# Shaping a minibinder against a Xylella barstar-domain protein

How can a small helical protein cover a site where oily side chains lie among charged ones, burying the former without leaving the latter short of partners? That is the problem posed by this target, a barstar (barnase inhibitor) domain-containing protein from Xylella. All structures and binding effects described here are computed rather than measured.

Target sequence: MNSNTLRLDPSDPRSSRVYRVASSDLPHLAAVTHAAGLQVIHVNLHQCRDKATLLLELATQLNFPKSFGHNWDALADALRDLSWLAASGGQALLLDGIATLAQQAADTHAILLDILEEATASWANDSRVFMVFVADTD

The starting binder has 83 residues: NEIEEAEKELKKIAKLIIKVIKIALEDPEKVDTKEVEKIYKELEKYLKYEKGRVVKEVFQGVVKSRSKELLQFYLSYFESLLN

Predicted structure:
Amino acid sequence: MNSNTLRLDPSDPRSSRVYRVASSDLPHLAAVTHAAGLQVIHVNLHQCRDKATLLLELATQLNFPKSFGHNWDALADALRDLSWLAASGGQALLLDGIATLAQQAADTHAILLDILEEATASWANDSRVFMVFVADTD
Amino acid sequence: NEIEEAEKELKKIAKLIIKVIKIALEDPEKVDTKEVEKIYKELEKYLKYEKGRVVKEVFQGVVKSRSKELLQFYLSYFESLLN
């Protein structure tokens, strides 16, 4: 496995990954990714306890189109689209407050991570930086 | 011109921060807390500039981080300021 560390390079597709971090890291990561030219999107998931609430909050806070189908396939498609968001420089997505979901709905949390991994890998192949910081290590 | 002088001073501060990060990557317990305090004190002079506020915020991440991955991320940021 490549042991190279994270580098802040908006043109490097290897930056498009899921990163597991502490919630206390998020303000610093927001500052550094903003300074690098990324659109920083902070998503508050503190109230998410299951699939339904997770999908609703993601759709709301990421401004998904009203046609969003509120299912896993629709989420995967939406995260590979993102055409309704500002595209300049790519995105840094900060998922805050996800620990409750991880504890109360572990299967849902695991499926979300899989979808995020696939979406970031897809963008890495498309030469667009899509960084996802999941605040679940504290 | 005042902005240019602030950027030059922030580059000098960035060089100090890079040294702190490299020490932290090897052994966080070797980081000199007096050097950290000096860096914070110097940064106070530049908080009226956006770049100064960003440098301080990212340096807080350096000081608090226990993750080698994140320290490398912050190192990359400060190295970019020198270009």
């Amino acid at each position: 496995m490549n042991s190279n560390t994270l580098r802040l390079d908006p043109s490097d597709p290897r930056s498009s990954r899921v990163y597991r971090v502490a919630s206390s890291d998020l303000p610093h990561l927001a500052a550094v990714t903003h300074a690098a030219g990324l659109q920083v999107i902070h998503v508050n998931l503190h109230q998410c306890r299951d699939k339904a609430t997770l999908l609703l909050e993601l759709a709301t806070q990421l401004n998904f189109p009203k046609s969003f189908g509120h299912n896993w396939d629709a989420l995967a498609d939406a995260l590979r689209d993102l055409s309704w968001l500002a595209a300049s420089g790519g995105q840094a997505l900060l998922l805050d407050g996800i620990a409750t979901l991880a504890q109360q709905a572990a299967d849902t949390h695991a499926i979300l991570l899989d979808i995020l991994e696939e979406a970031t890998a897809s963008w890495a192949n498309d030469s667009r930086v899509f960084m996802v910081f999941v605040a679940d290590t504290d | 011109n005042e902005i240019e002088e602030a950027e030059k001073e922030l580059k000098k501060i960035a060089k100090l921060i890079i040294k702190v990060i490299k020490i932290a990557l090897e052994d966080p317990e070797k980081v000199d807390t007096k050097e950290v305090e000096k860096i914070y004190k110097e940064l106070e002079k530049y908080l009226k500039y956006e770049k100064g506020r960003v440098v301080k915020e990212v340096f807080q991440g350096v000081v608090k981080s226990r993750s080698k991955e994140l320290l490398q991320f912050y190192l990359s940021y400060f190295e970019s300021l020198l270009n």

Each trial mutates the working design, meaning the best binder so far, and is compared with it. Mutations carry forward only where stated.

## Binder helices 3 and 4

Trial 1. What do V58I and G61S, both in helix 3, do?

Result: Predicted affinity is far lower. Binder Val58 rests on target Val32 and Gly61 grazes target His28, but the variant cannot be placed reliably. Both mutations add bulk, so crowding is one possible cause.

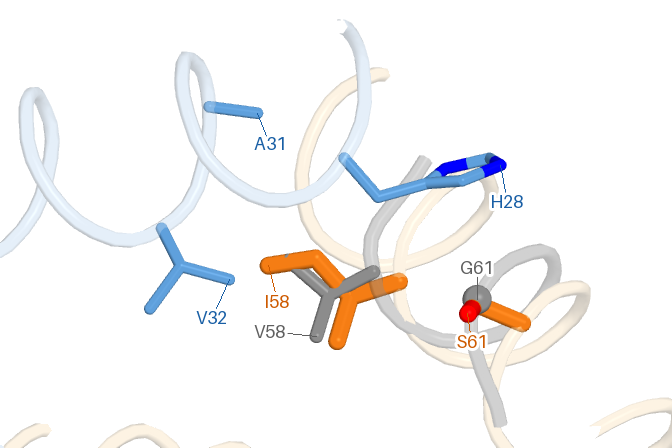
V58I and G61S near target His28, Ala31 and Val32, with old side chains gray, new ones orange and target residues blue. The close-ups each come from a single predicted structure, whose polar contacts are dashed; the text goes by what most predictions agree on, which may be fewer bonds.

Trial 2. What about Q60K in helix 3 and L75F in helix 4?

Result: The pair is predicted to boost binding, and both join the working design. Lysine lies against target His28, which glutamine only brushed, and phenylalanine reaches target Arg7, where leucine had no stable partner. Flat rings suit arginine's flat charged group, though either mutation could supply the gain.

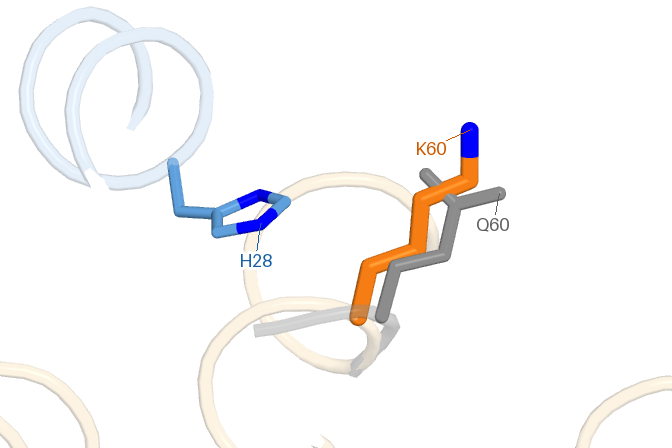
Q60K beside target His28.

Trial 3. How do E69D and F75L fare in helix 4?

Result: Computed binding goes down. Binder Glu69 forms a salt bridge with target Arg17 and touches target Tyr19; aspartate, one carbon shorter, hardly reaches the arginine. Leucine also gives up the contact with target Arg7.

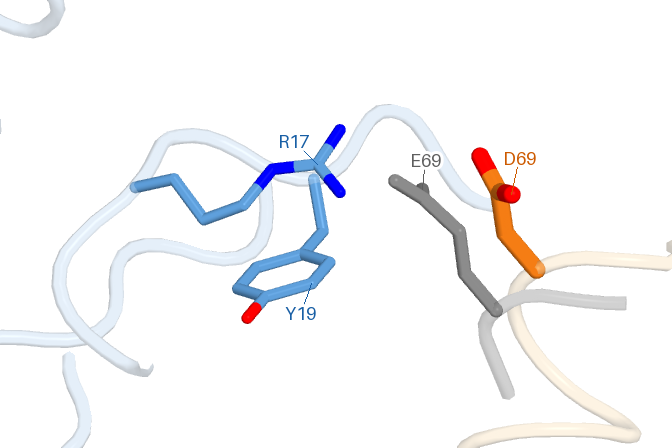
E69D with target Arg17 and Tyr19.

Trial 4. What follows from L25F in helix 1 and Y74W in helix 4?

Result: Predicted affinity decreases sharply. Tryptophan meets target His28, Leu29 and Val32 just as tyrosine does, and binder Phe25 adds a contact with target Met1. These contacts do not explain the loss.

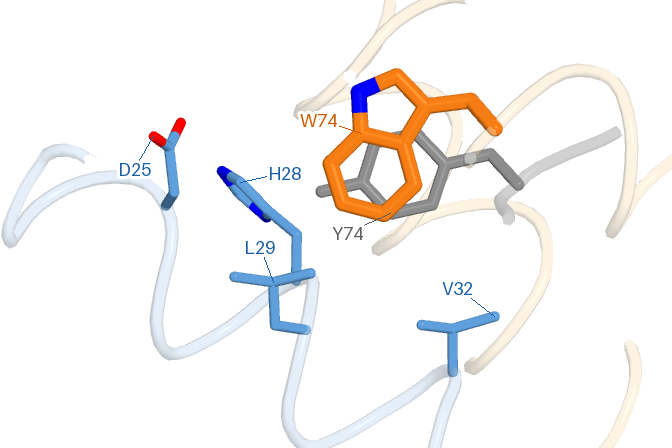
Y74W among target Asp25, His28, Leu29 and Val32.

Trial 5. What if E69D comes with T33K, in helix 2?

Result: This is expected to hurt. Binder position 33 stays clear of the target, while the bridge to target Arg17 disappears again, although binder Phe73 picks up target Pro10. Two losses sharing E69D suggest that glutamate's reach matters.

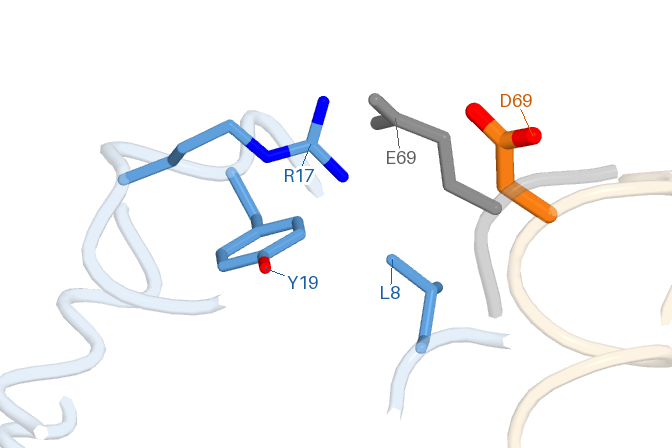
E69D with target Leu8, Arg17 and Tyr19.

## The target helix around His28

Trial 6. What is the effect of E57D with Y74P?

Result: Computed binding goes down steeply. Binder Glu57 hydrogen-bonds to target His28 and lies against Pro27 and Ala31, whereas aspartate merely skims Ala31. Proline loses tyrosine's contacts with target Leu29 and Val32 and may also distort helix 4.

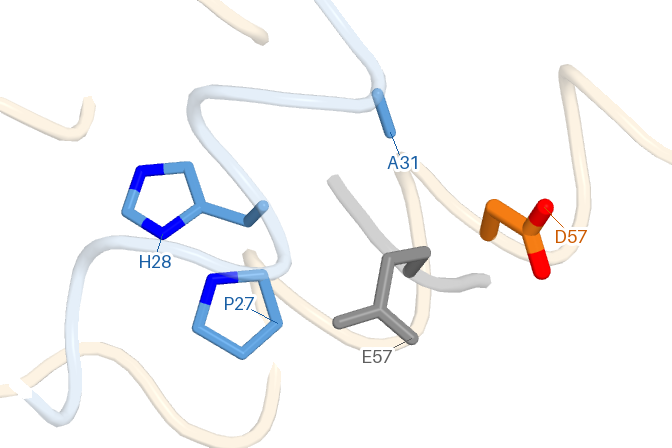
E57D near target Pro27, His28 and Ala31.

Trial 7. How does helix 3 respond to K60H and K64L?

Result: Predicted affinity is much lower. Binder position 60 still rests on target His28, and position 64 still grazes it, so the contacts offer no explanation. Removing two positive charges near target Asp25 may contribute.

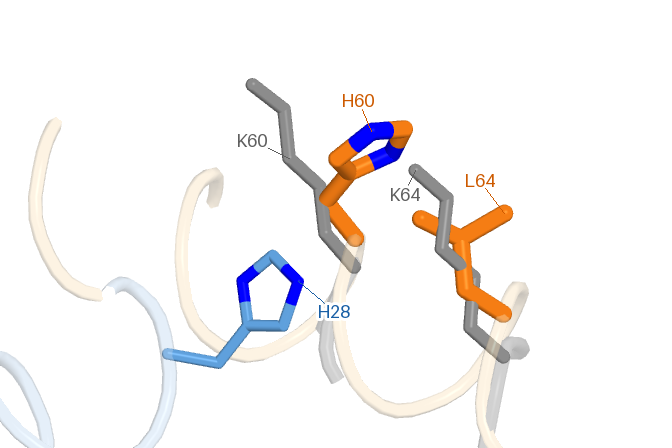
K64L and K60H around target His28.

Trial 8. What do L70Q and F75Y do in helix 4?

Result: They are predicted to diminish binding greatly. Binder Leu70 nestles against target Val21, Asp25 and Leu29; glutamine hydrogen-bonds to Asp25 but leaves both nonpolar partners. Tyrosine keeps the contact with target Arg7, so lost hydrophobic packing at 70 seems the likelier cause.

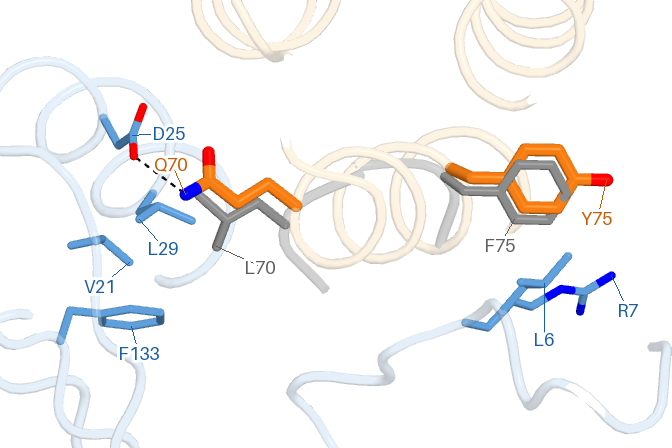
L70Q and F75Y with target Arg7, Val21, Asp25 and Leu29.

Trial 9. And K60S combined with Y74L?

Result: Predicted affinity decreases greatly. Binder Lys60 and Tyr74 both touch target His28, and the tyrosine also covers target Leu29 and Val32. The smaller replacements yield no dependable bound structure, leaving their contacts unknown.

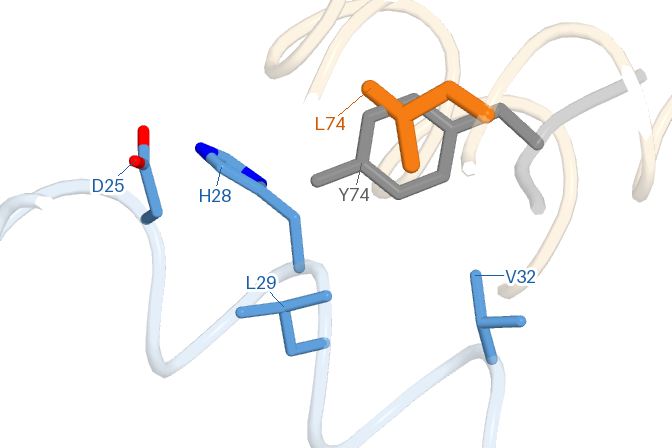
Y74L near target Asp25, His28, Leu29 and Val32.

## The target loop around Leu8 and the neighboring helix

Trial 10. What happens with G61A in helix 3 and S76D in helix 4?

Result: The pair is expected to hurt badly. Binder Ser76 hydrogen-bonds to the backbone of target Leu8, while the variant has no trustworthy placement. Aspartate could be costly to bury, or alanine could crowd target His28.

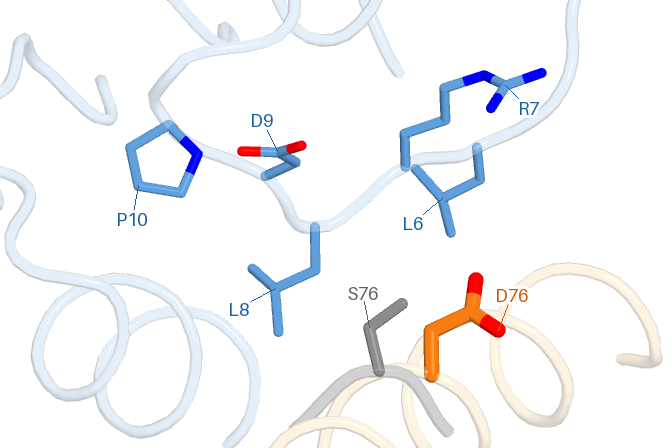
S76D beside the target loop from Leu6 to Pro10.

Trial 11. What comes of F73V and S76F, a turn apart in helix 4?

Result: Predicted affinity increases, and both mutations enter the working design. Binder Phe73 touched target Leu8, Tyr19, Met131 and Phe133; valine touches Leu8 and Val32. Binder Phe76 trades serine's hydrogen bond for packing along target Arg7, Leu8, Asp9 and Pro10. Binder Gln72 also gains hydrogen bonds to the target backbone at Thr5 and Leu8, and Lys64 meets target Asp25. Moving the ring may seat the helix better against the loop, but neither mutation is tested alone.

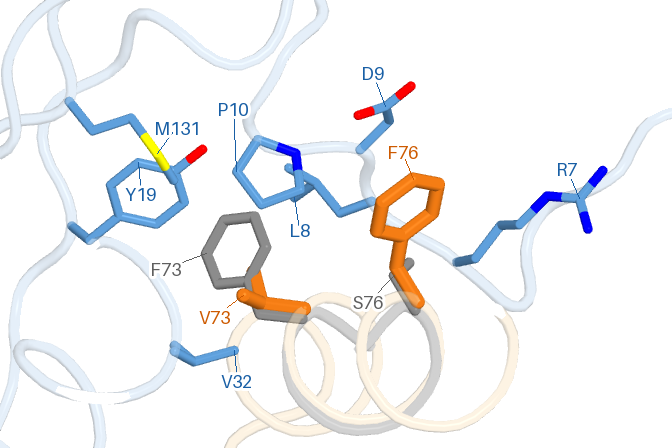
F73V and S76F with target Arg7 to Pro10, Tyr19, Val32 and Met131.

Trial 12. How do Y77V and E79D, late in helix 4, compare?

Result: Computed binding goes down markedly. Binder Tyr77 covers target Val32 and Ala35, whereas valine meets Leu8 and Val32. The salt bridge from binder position 79 moves from target Arg7 to Arg14. The whole binder shifts, and its Glu57 loses much of its hold on the target helix.

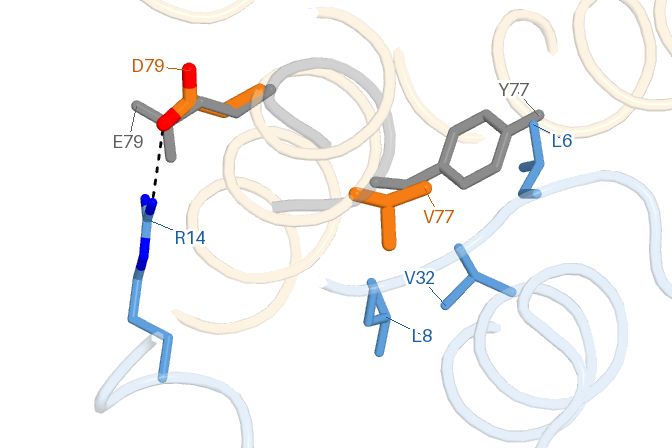
Y77V and E79D near target Leu6, Leu8, Arg14 and Val32, with the old binder laid onto the new pose.

Trial 13. What about E57F together with L70M?

Result: Predicted affinity is far lower. Phenylalanine stays against target Pro27 and His28 without glutamate's hydrogen bonds, and methionine loses target Val21. The binder moves, and its Lys60 leaves target His28.

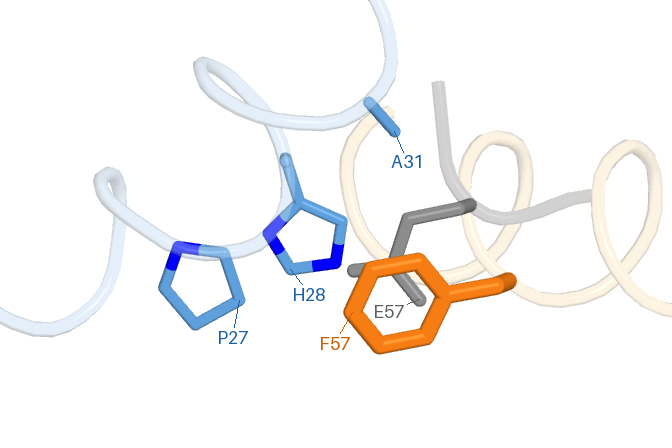
E57F near target Pro27, His28 and Ala31.

Trial 14. What do V54I in helix 3 and F75L do?

Result: They are predicted to diminish binding substantially. Isoleucine loses valine's faint contacts with target Ala31 and Ala35, and leucine lets go of target Leu6 and Arg7. Binder Gln72 also loses its bonds to the target backbone, hinting that Phe75 helps hold the loop in position.

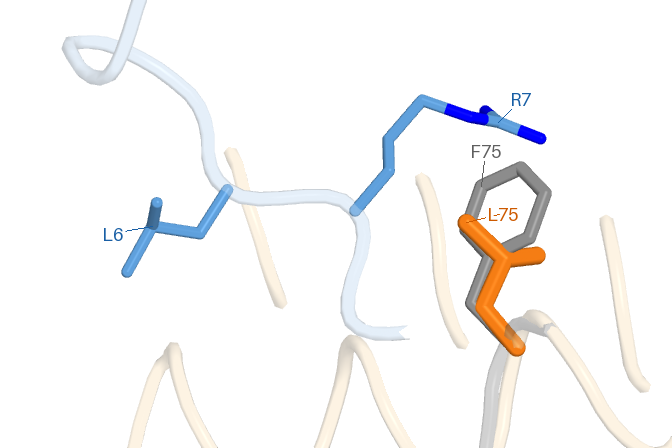
F75L beside target Leu6 and Arg7.

Trial 15. How does helix 4 take Q72H and Y77R?

Result: Predicted affinity decreases steeply. No reliable complex emerges. Histidine may fail to reproduce glutamine's fit along target Thr5 to Leu8, and arginine brings charge to a position that faced nonpolar target Val32 and Ala35.

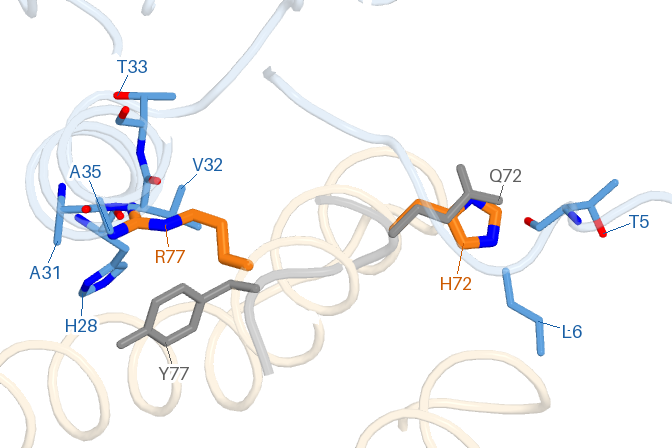
Q72H and Y77R laid onto the earlier pose, near target Thr5, Leu6, Val32 and Ala35.

Trial 16. What if K60N accompanies F75L?

Result: This is expected to hurt considerably. Asparagine scarcely reaches target His28, and leucine again leaves target Leu6 and Arg7. Binder Lys64 also parts from target Ser24 and Asp25, so both helices lose contacts.

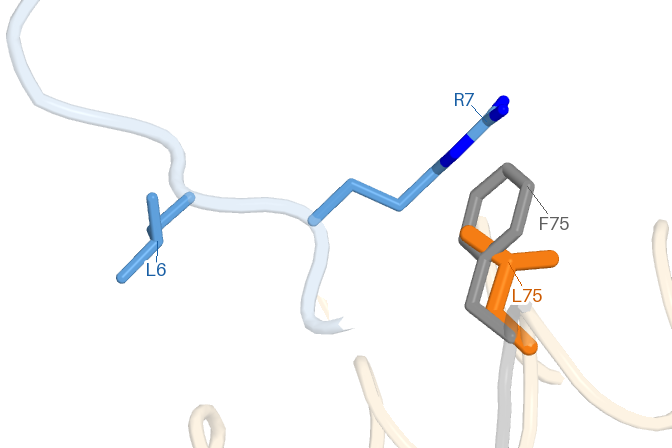
F75L with target Leu6 and Arg7.

## The target's strands and polar rim

Trial 17. What is the effect of L70T and E79L?

Result: Computed binding goes down sharply. Like glutamine earlier, threonine hydrogen-bonds to target Asp25 but misses Val21, although it retains Leu29. Leucine at binder position 79 cannot replace the salt bridge to target Arg7. Either loss could matter.

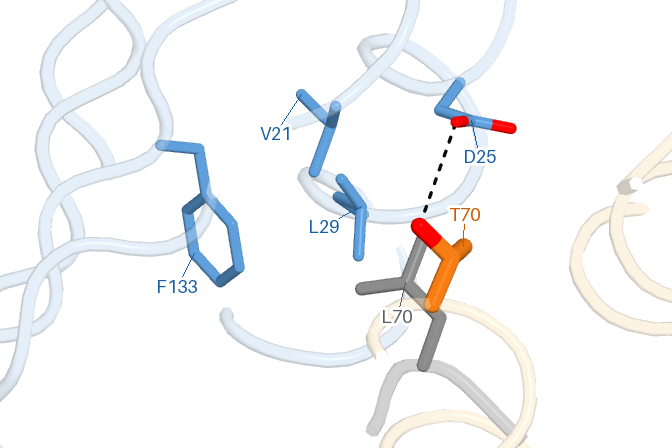
L70T among target Val21, Asp25, Leu29 and Phe133.

Trial 18. How do the larger side chains of E69Y and F75W fare?

Result: Predicted affinity is much lower. Tyrosine touches target Leu8, Arg17 and Tyr19, with a hydrogen bond to Arg17 replacing the salt bridge. Tryptophan only brushes target Leu6 and Arg7, suggesting that it fits the loop less well than phenylalanine.

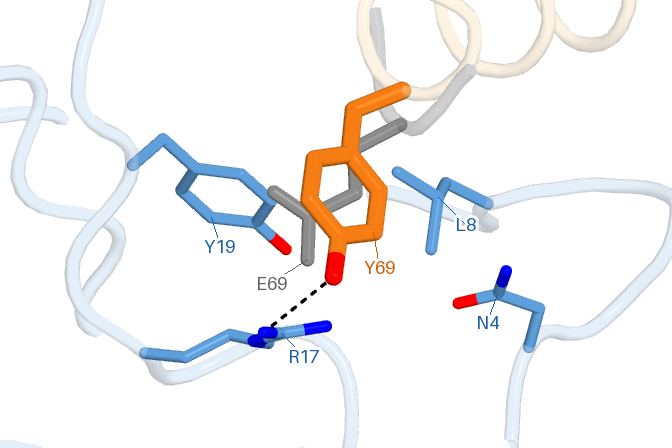
E69Y near target Asn4, Leu8, Arg17 and Tyr19.

Trial 19. What do E57Q and K60S do in helix 3?

Result: The pair is predicted to diminish binding greatly. Glutamine keeps the contact with target Pro27 and the backbone hydrogen bond with target His28, but loses the other His28 bond and the packing on His28 and Ala31. Serine hardly reaches that histidine, so both mutations may loosen the same patch.

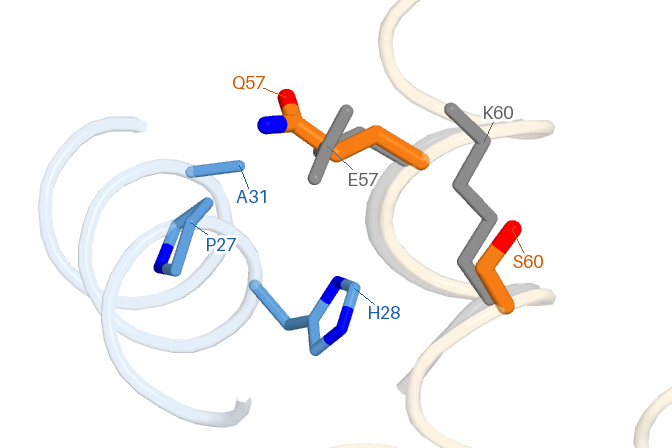
E57Q and K60S with target Pro27, His28 and Ala31.

## The whole interface

The best design comes from trial 11 and carries Q60K, F73V, L75F and S76F. Its predicted affinity is far higher than the starting binder's, and its interface is modelled with confidence.

Final sequence: NEIEEAEKELKKIAKLIIKVIKIALEDPEKVDTKEVEKIYKELEKYLKYEKGRVVKEVFKGVVKSRSKELLQVYFFYFESLLN

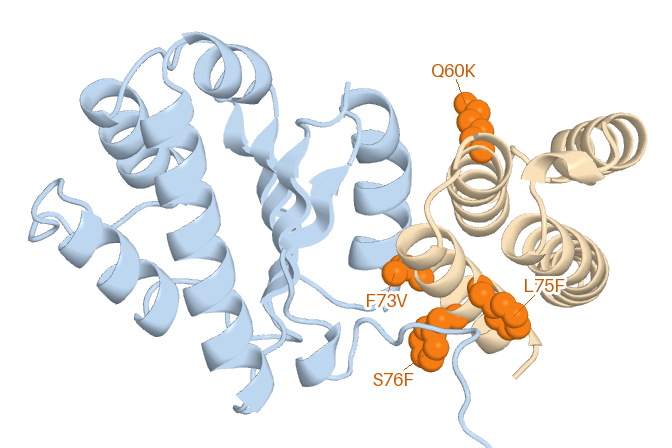
The final complex, with the target pale blue, the binder pale orange and side chains that differ from the start as orange spheres.

What does this target want from a binder? Because mutations come in pairs, preferences at single positions are inferences. Along the target loop from Thr5 to Pro10, the predictions favor phenylalanines at binder positions 75 and 76, a compact valine at 73, and Gln72 to bond with the backbone. Binder Val58, Leu70, Tyr74 and Tyr77 supply hydrophobic cover for target Val21, Leu29, Val32 and Ala35.

Around this core, they favor long charged side chains: binder Glu57 and Lys60 at target His28, with binder Lys64, Glu69 and Glu79 bridging to target Asp25, Arg17 and Arg7, respectively.

They disfavor variants that shorten or neutralize those charged residues, put a polar side chain at binder position 70, enlarge Gly61, replace Tyr74 or Tyr77, or return Phe75 to leucine. Extra size alone appears insufficient, since variants with tryptophan at 74 or 75 have much lower predicted affinity.